The target is subunit IIB of a PTS sugar transporter from Aerococcus christensenii: MIHIILACAAGMSTSMLVTQMQKAAKTQEEEVSIRAISTSEIDHVVATEKVDLILLGPQVKYQEKTIKERVQSQGVPVAVIAMSDYGRMDGKAVLKAALQMIKG

The starting design is an 82-residue minibinder: QSKREIIEEAREFMKLMLRIYAKHAEKDADTFEFVERFELEDGDKVYVITIKERFPKKDLKKGEKKIDEIFEEVEKIFLKNQ

Predicted structure:
Amino acid sequence: MIHIILACAAGMSTSMLVTQMQKAAKTQEEEVSIRAISTSEIDHVVATEKVDLILLGPQVKYQEKTIKERVQSQGVPVAVIAMSDYGRMDGKAVLKAALQMIKG
Amino acid sequence: QSKREIIEEAREFMKLMLRIYAKHAEKDADTFEFVERFELEDGDKVYVITIKERFPKKDLKKGEKKIDEIFEEVEKIFLKNQ
């Protein structure tokens, strides 16, 4: 099972996007775990759970470099969700890009 | 990335989210609660813009105008070329 973490600042939009991604995964019969957390929780989560990809919301885009450095030892890739995909709540597009980063 | 580009990304994010919140609001609700946060870096400082506001579902142009008004104040703080 693939484990995808969406991390952003506090707000309701990330849970909406997680829901859309979960719907897309079910329709495509992908076995993925998709969960939202705060960026402050990243270190704890990657230390205690299996994480295959961290996706950052555009509202914390500036943290990308720092987060990559912090999780480098665990080998977890980090990417920022495109504003256009986030702004449309395009869970299918975000999931497709995520799986390409993990499998590609 | 310039300060102006970062501010414009934050403004655009809030407007996009306003439309998403309205779309997902309950069918018979007249308003929705908007809670969003955007973090802006300026040198060694991070500024946090939090909008927690109730907006009318039917008149998103009013909501967008309010977001623009908020960002006019954000620009004064961030750009400081006055």

The site includes three stretches of the target: Ala9 to Met16, Pro58 to Gln63, and Met83 to Met89. The binder's first helix lays mostly hydrophobic side chains across them, while its first strand runs along the first two and forms backbone and side-chain hydrogen bonds. All effects on binding described here, like the structures themselves, come from computational prediction and have not been measured in a laboratory.

The first mutant is I6Q+V46I. Binder Ile6, in the first helix, has no stable contact with the target, and Val46, in the second strand, rests against target Tyr62. The mutant is predicted to bind better than the start, and both mutations are kept. Gln6 still has no lasting partner, while Ile46 stays on the tyrosine. The larger isoleucine may cover the ring more fully, but either mutation could be responsible.

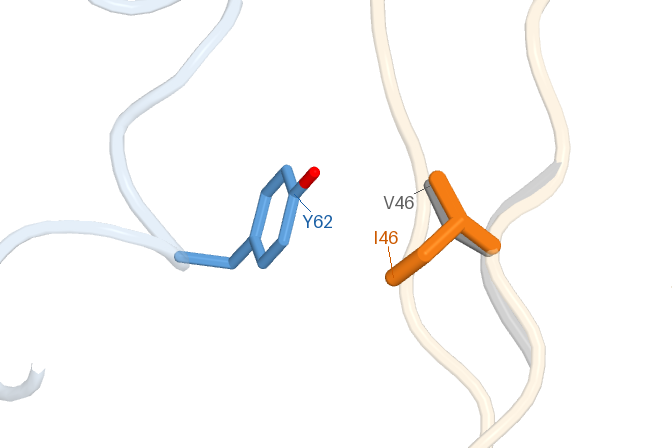
V46I beside target Tyr62, with the old side chain in gray, the new one in orange and the target in blue. Only one of the repeated predictions is pictured each time, with dashes for its possible hydrogen bonds; the description keeps to bonds found in a majority of the models.

Q1P replaces the binder's N-terminal glutamine, which grazes target Lys61. The modelled interface deteriorates relative to the best design so far. Binder Pro1, Gln6 and Glu9 now engage target Tyr62, while binder Glu39 and Ile46 let go of it. This exchange of partners does not by itself explain the loss.

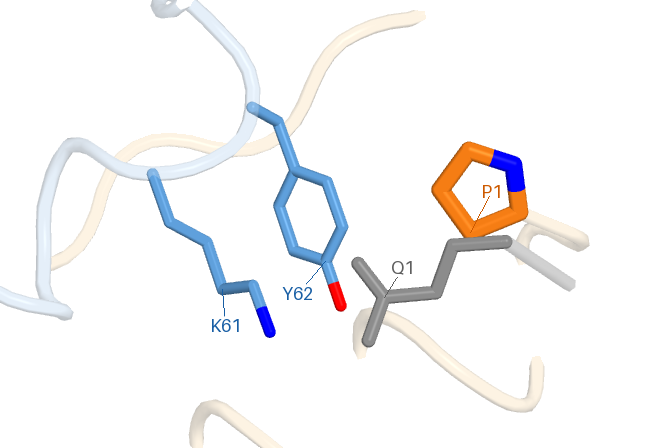
Q1P with target Lys61 and Tyr62.

E9D+M17L+R37Q alters a salt bridge from binder Glu9 to target Lys61, the packing of binder Met17 on target Tyr86 and Met89, and that of binder Arg37 on target Ala9. It is predicted to bind far worse. Asp9 and Gln37 only brush the target, Leu17 retains just target Tyr86, and binder Glu39 loses its backbone hydrogen bond to target Gln59. Branched leucine may lack the reach of methionine, although its effect is not isolated.

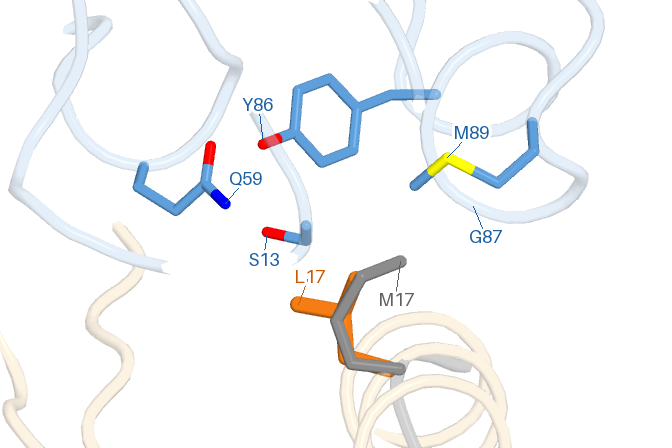
M17L with target Ser13, Tyr86, Gly87 and Met89.

Y21H+E36Y changes two hydrogen-bonding residues. Binder Tyr21 bonds to the backbone of target Met12 and lies against target Met12 and Met16, while binder Glu36 bonds to the backbone and side chain of target Ser13. The pair is predicted to be severely damaging. No reliable binding arrangement emerges, possibly because histidine is too short and tyrosine cannot stand in for a carboxylate beside the target backbone.

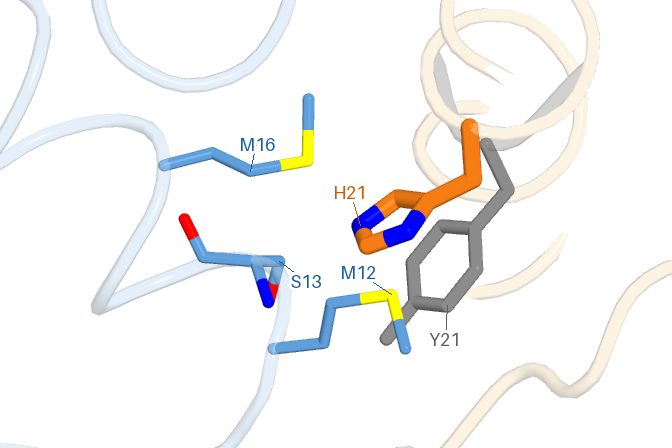
Y21H with target Met12, Ser13 and Met16.

In L16S+F38D, the binder gives up Leu16, which contacts target Met83 and Gly87, and Phe38, which covers target Pro58 and Gln59. This mutant is predicted to bind much worse, and its position on the target becomes uncertain. Small polar side chains are probably poor substitutes where nonpolar surface was buried.

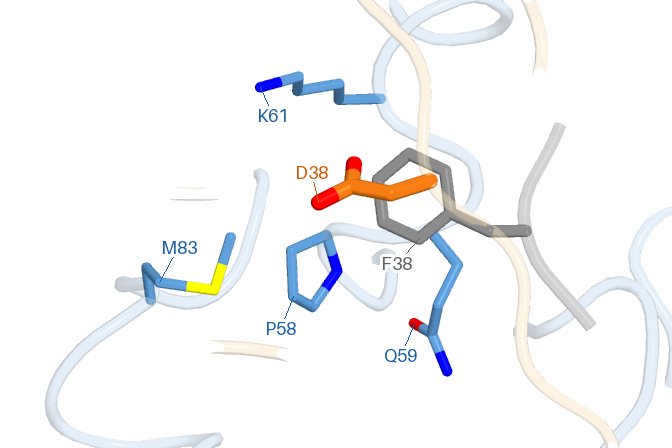
F38D with target Pro58, Gln59, Lys61 and Met83.

F13H+Y21L replaces two aromatic residues of the binder helix: Phe13, seated among target Pro58, Gln59, Met83 and Tyr86, and Tyr21, beside target Met12 and Met16. The modelled interface deteriorates sharply, leaving no dependable contacts to inspect. Histidine brings polarity into a largely hydrophobic patch and leucine has no hydroxyl to bond with, so both may contribute.

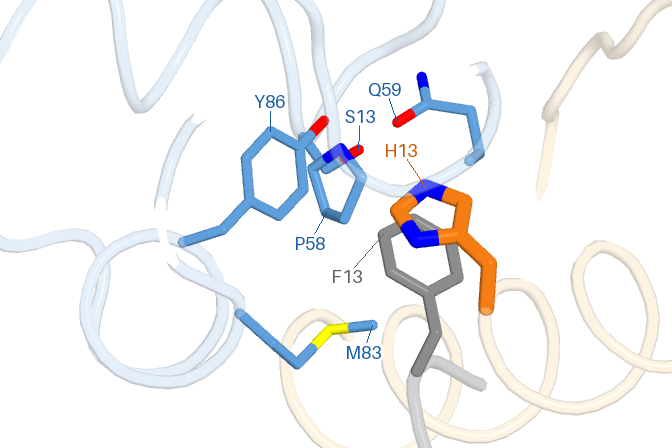
F13H with target Pro58, Gln59, Met83 and Tyr86.

Y21T+F38Y shortens binder Tyr21, the hydrogen-bond partner of target Met12, and adds a hydroxyl to the ring lying on target Pro58 and Gln59. The combination is predicted to bind worse. Tyr38 preserves the packing and bonds to the backbone of target Pro58, but Thr21 hardly reaches target Met12 and Met16. The loss at position 21 may outweigh the new bond, or the added hydroxyl may carry its own cost.

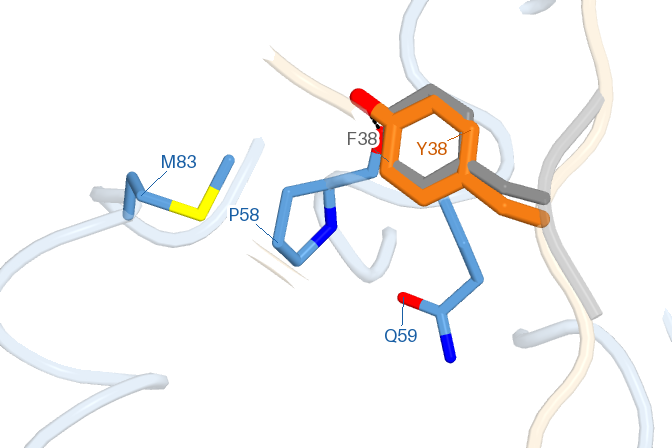
F38Y with target Pro58, Gln59 and Met83.

E9W+F38Y pairs the same change over target Pro58 and Gln59 with removal of the binder's salt bridge to target Lys61. It is predicted to be damaging. Trp9 settles against target Tyr62 and Met83, Tyr38 again bonds to target Pro58, and binder Glu39 and Ile46 lose target Tyr62. Tyr38 has now appeared in two poorer mutants, which suggests that its hydrogen bond is no great asset, though neither tests it alone.

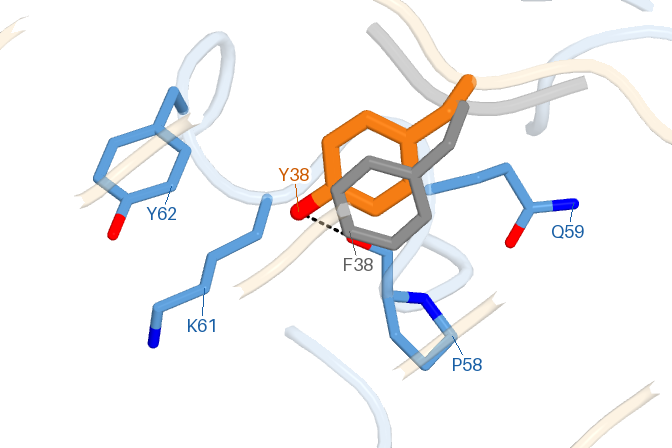
F38Y with target Pro58, Gln59, Lys61 and Tyr62.

E12K+E36V+I46L affects binder Glu12, in marginal contact with target Met83, binder Glu36, bonded to target Ser13, and binder Ile46, next to target Tyr62. The mutant is predicted to bind far worse and cannot be placed with confidence. Valine's side chain cannot form the glutamate's hydrogen bonds, a plausible cause that is entangled with the other two changes.

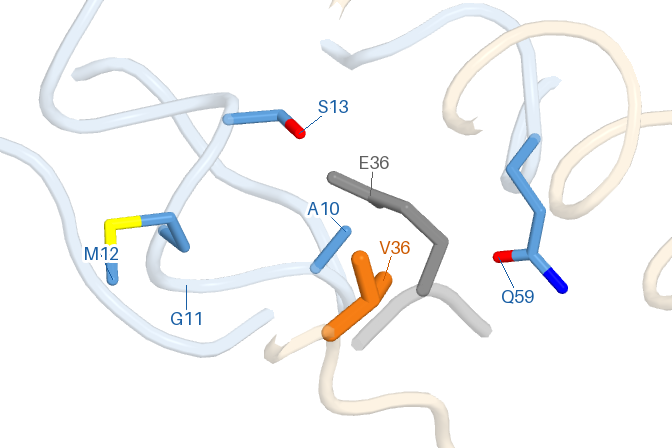
E36V with target Ala10, Gly11, Met12 and Ser13.

E9D alone shortens the binder's partner for target Lys61 by one methylene group. It is predicted to be tolerated, with essentially no change, and is not adopted. Asp9 gives up the salt bridge and leans on target Met83. The bridge therefore seems dispensable, and the damage in E9D+M17L+R37Q more likely arises from the other mutations or their combination.

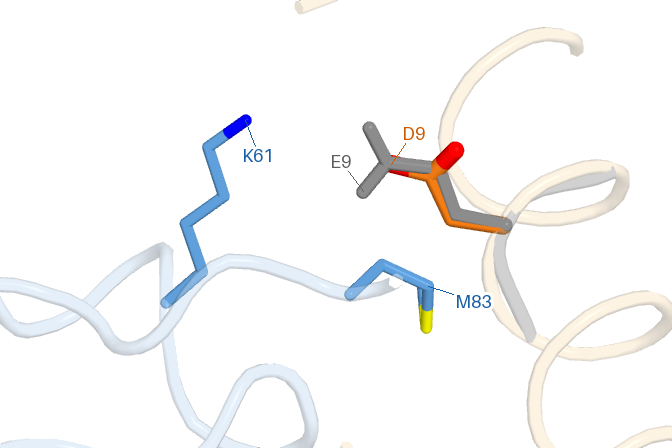
E9D with target Lys61 and Met83.

F38Q+E39I changes neighbours on the binder strand. Phe38 covers target Pro58 and Gln59, while Glu39 pairs its backbone with target Gln59 and hydrogen-bonds to target Tyr62 and Gln63. The modelled interface deteriorates greatly, and no well-defined complex remains. Losing an aromatic ring and a polar anchor together probably loosens this end of the strand.

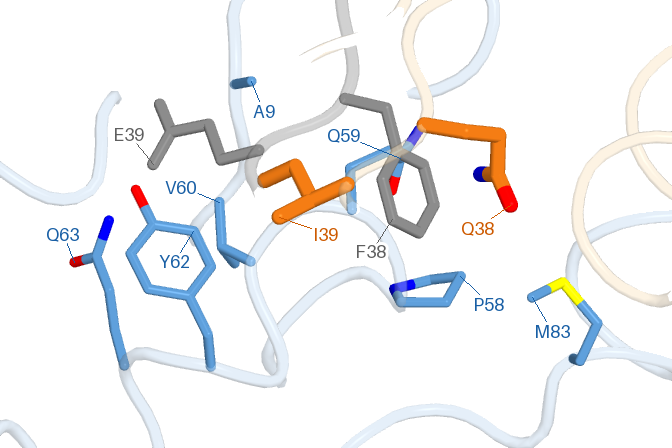
F38Q+E39I with target Pro58, Gln59, Tyr62 and Gln63.

M17S+V35Q+E39A trims binder Met17, which lies on target Tyr86 and Met89, and binder Glu39, which bonds to target Tyr62 and Gln63. It also replaces binder Val35, lightly touching target Gly11 and Met12. The set is predicted to be highly damaging. The binding geometry is unresolved, but serine and alanine are presumably too short to maintain the former side-chain contacts.

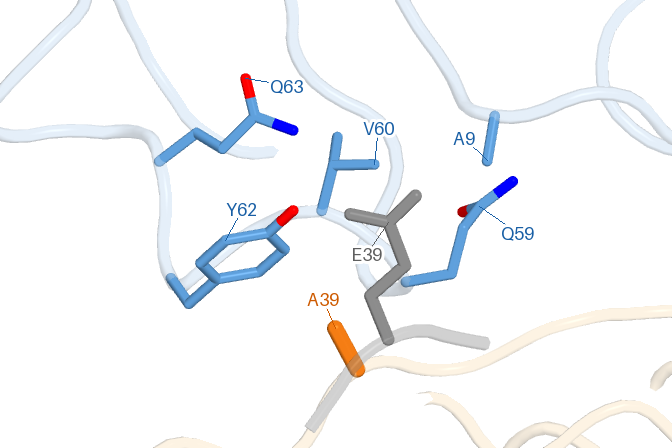
E39A with target Gln59, Val60, Tyr62 and Gln63.

E33V+E36Q+R37Y lies wholly in the binder's first strand, where Glu33 has no persistent partner, Glu36 bonds to target Ser13 and Arg37 touches target Ala9. It is predicted to bind worse. Val33 stays clear of the target, and Tyr37 bonds to the backbone of target Ala9 while extending to target Gln59 and Val60. Gln36 bonds to target Ser13 and Gln59 but loses the serine's backbone. An amide may suit that backbone less well than a carboxylate, despite the contacts gained nearby.

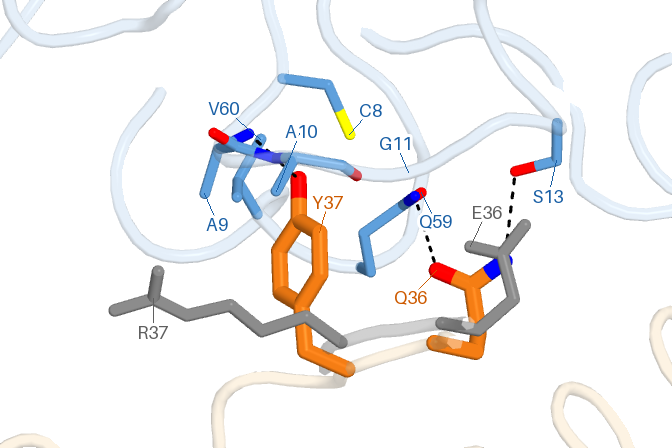
E36Q+R37Y with target Ala9, Ser13, Gln59 and Val60.

L16M+H24F+R37Q changes binder Leu16, on target Met83 and Gly87, binder His24, which has no regular contact, and binder Arg37, on target Ala9. The modelled interface improves, and all three mutations join the best design so far. Binder Met16 keeps the leucine's partners, Phe24 reaches the target's own Met16, and Gln37 lies against target Ala9 and Ala10. Target Tyr62 passes from binder Glu39 and Ile46 to binder Gln1 and Gln6. Added hydrophobic coverage or a closer fit to the alanines could explain the gain, but no single mutation can be credited.

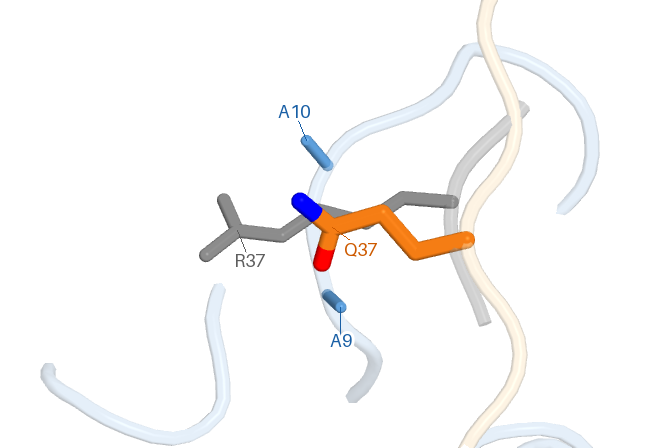
R37Q with target Ala9 and Ala10.

On this new background, E36D+F38L shrinks the acid bonded to target Ser13 and replaces the ring that now touches target Pro58, Gln59 and Met83. The mutant is predicted to bind worse. Asp36 bonds to target Ser13 and Gln59 but misses the serine's backbone, and Leu38 keeps only target Gln59. Since charge and hydrophobicity are conserved, length and shape probably matter at one or both positions.

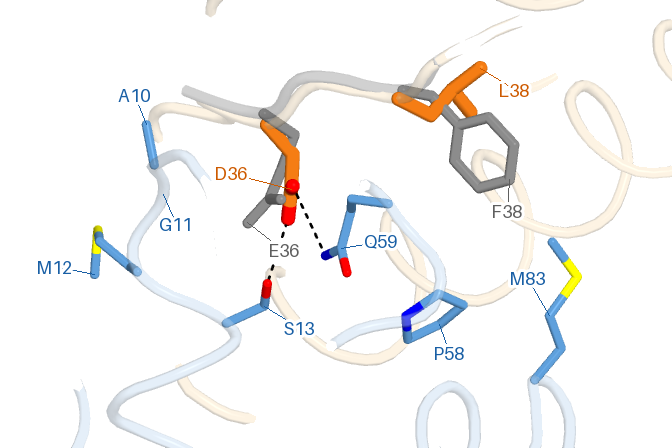
E36D+F38L with target Ser13, Pro58, Gln59 and Met83.

M17Q puts a polar side chain of similar length where binder Met17 meets target Tyr86, Gly87 and Met89. The mutation is predicted to be damaging. Gln17 holds only target Tyr86, and binder Glu36 loses its bond to the backbone of target Ser13. This patch appears to prefer methionine's flexible, nonpolar tip, consistent with the leucine and serine mutants.

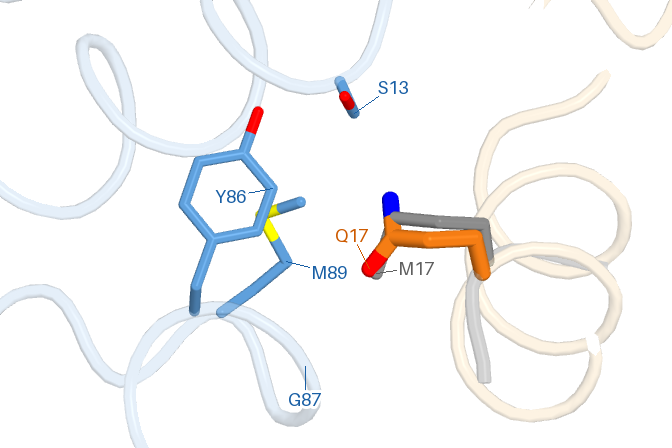
M17Q with target Ser13, Tyr86, Gly87 and Met89.

F38V alone exchanges the ring on target Pro58, Gln59 and Met83 for a small branched group. The modelled interface deteriorates severely. Val38 reaches only target Gln59, and binder Met17 slips off target Gly87. Although valine generally suits a strand, it probably cannot supply the broad face needed to cover the proline.

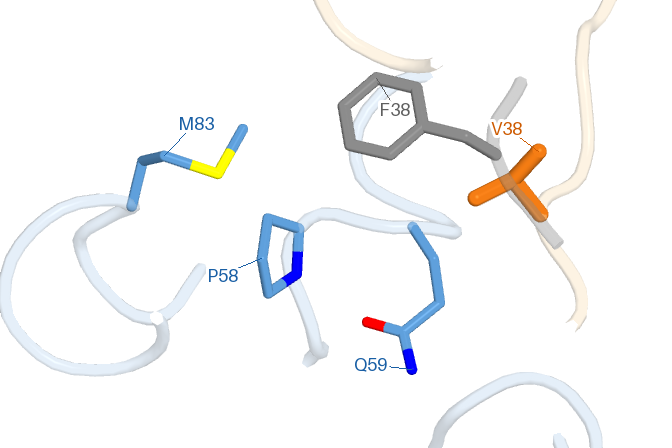
F38V with target Pro58, Gln59 and Met83.

F13P+E33D+I46V removes binder Phe13 from its seat among target Pro58, Gln59, Met83 and Tyr86. Binder Glu33 and Ile46 merely skim target Met12 and Tyr62, respectively. The mutant is predicted to bind far worse, with no trustworthy placement. Proline is the likeliest cause, since it both removes the aromatic surface and tends to break a helix.

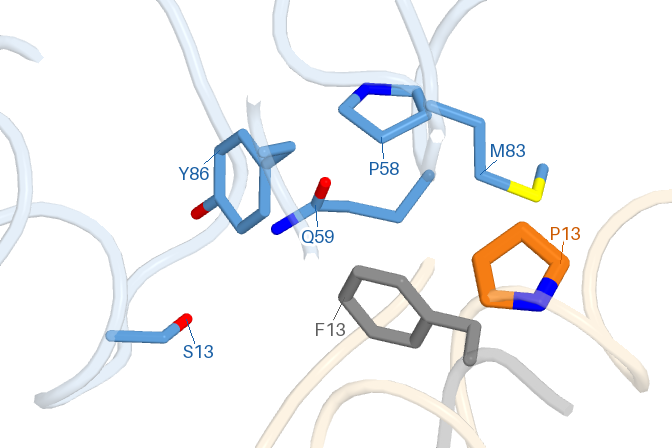
F13P with target Pro58, Gln59, Met83 and Tyr86.

E9D is made again, now in a design where binder Glu9 both pairs with target Lys61 and touches target Met83. It is predicted to be advantageous and is retained. Asp9 keeps only the methionine contact, and binder Gln1 and Gln6 release their contacts around target Lys61 and Tyr62. Along the strand, binder Glu36 gains contact with target Gly11 and a bond to the backbone of target Met12, while binder Gln37 pairs its backbone with target Ala10. Freeing one end may let the strand seat more closely, an effect that seems to depend on the background, given the earlier neutral result.

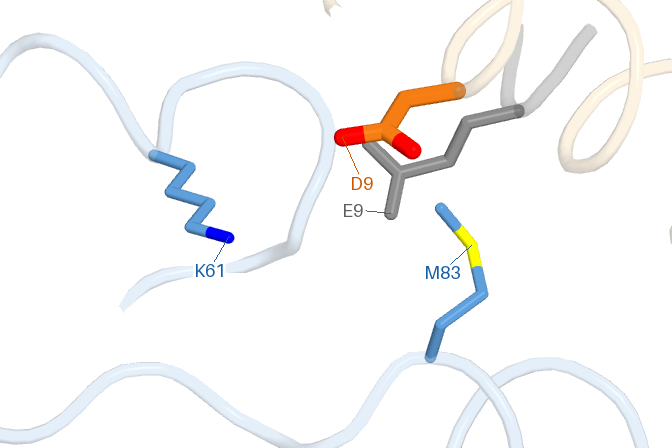
E9D with target Lys61 and Met83.

The best design overall, I6Q+E9D+L16M+H24F+R37Q+V46I, has a confidently modelled interface and is predicted to bind far better than the start: QSKREQIEDAREFMKMMLRIYAKFAEKDADTFEFVEQFELEDGDKIYVITIKERFPKKDLKKGEKKIDEIFEEVEKIFLKNQ

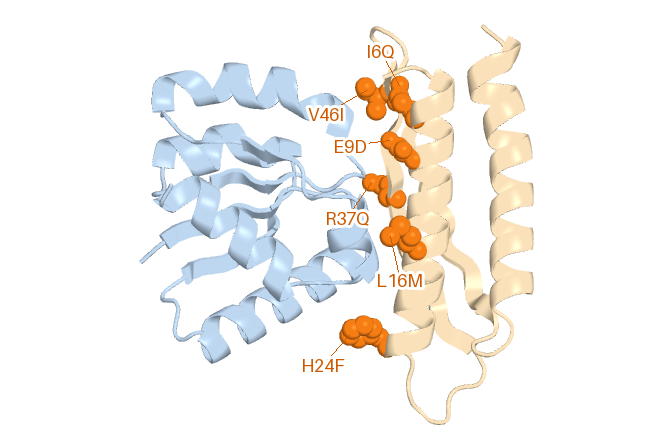
The final complex, with the target in pale blue, the binder in pale orange and side chains that differ from the start as orange spheres.

On the binder helix, the predictions favor a broad hydrophobic face. Phe13 sits among target Pro58, Gln59, Met83 and Tyr86, a flexible Met17 reaches target Tyr86 and Met89, and binder Met16 and Ile20 flank target Gly87. Binder Tyr21 supplies both a ring and a hydroxyl to target Met12. On the strand, they favor Phe38 over target Pro58 and Gln59, a full-length Glu36 against the backbone of target Met12 and Ser13, and Glu39 beside target Tyr62 and Gln63, with binder Gln37 fitting along target Ala9 and Ala10. Single mutations support binder Met17 and Phe38 directly, whereas the other preferences rest on combined mutations or on contacts alone.

Binder position 9 accepts a short acid and needs no salt bridge to target Lys61. The changes to avoid, according to the predictions, are shrinking the hydrophobic anchors or making them polar, shortening or neutralizing binder Glu36, and placing proline within the contact helix.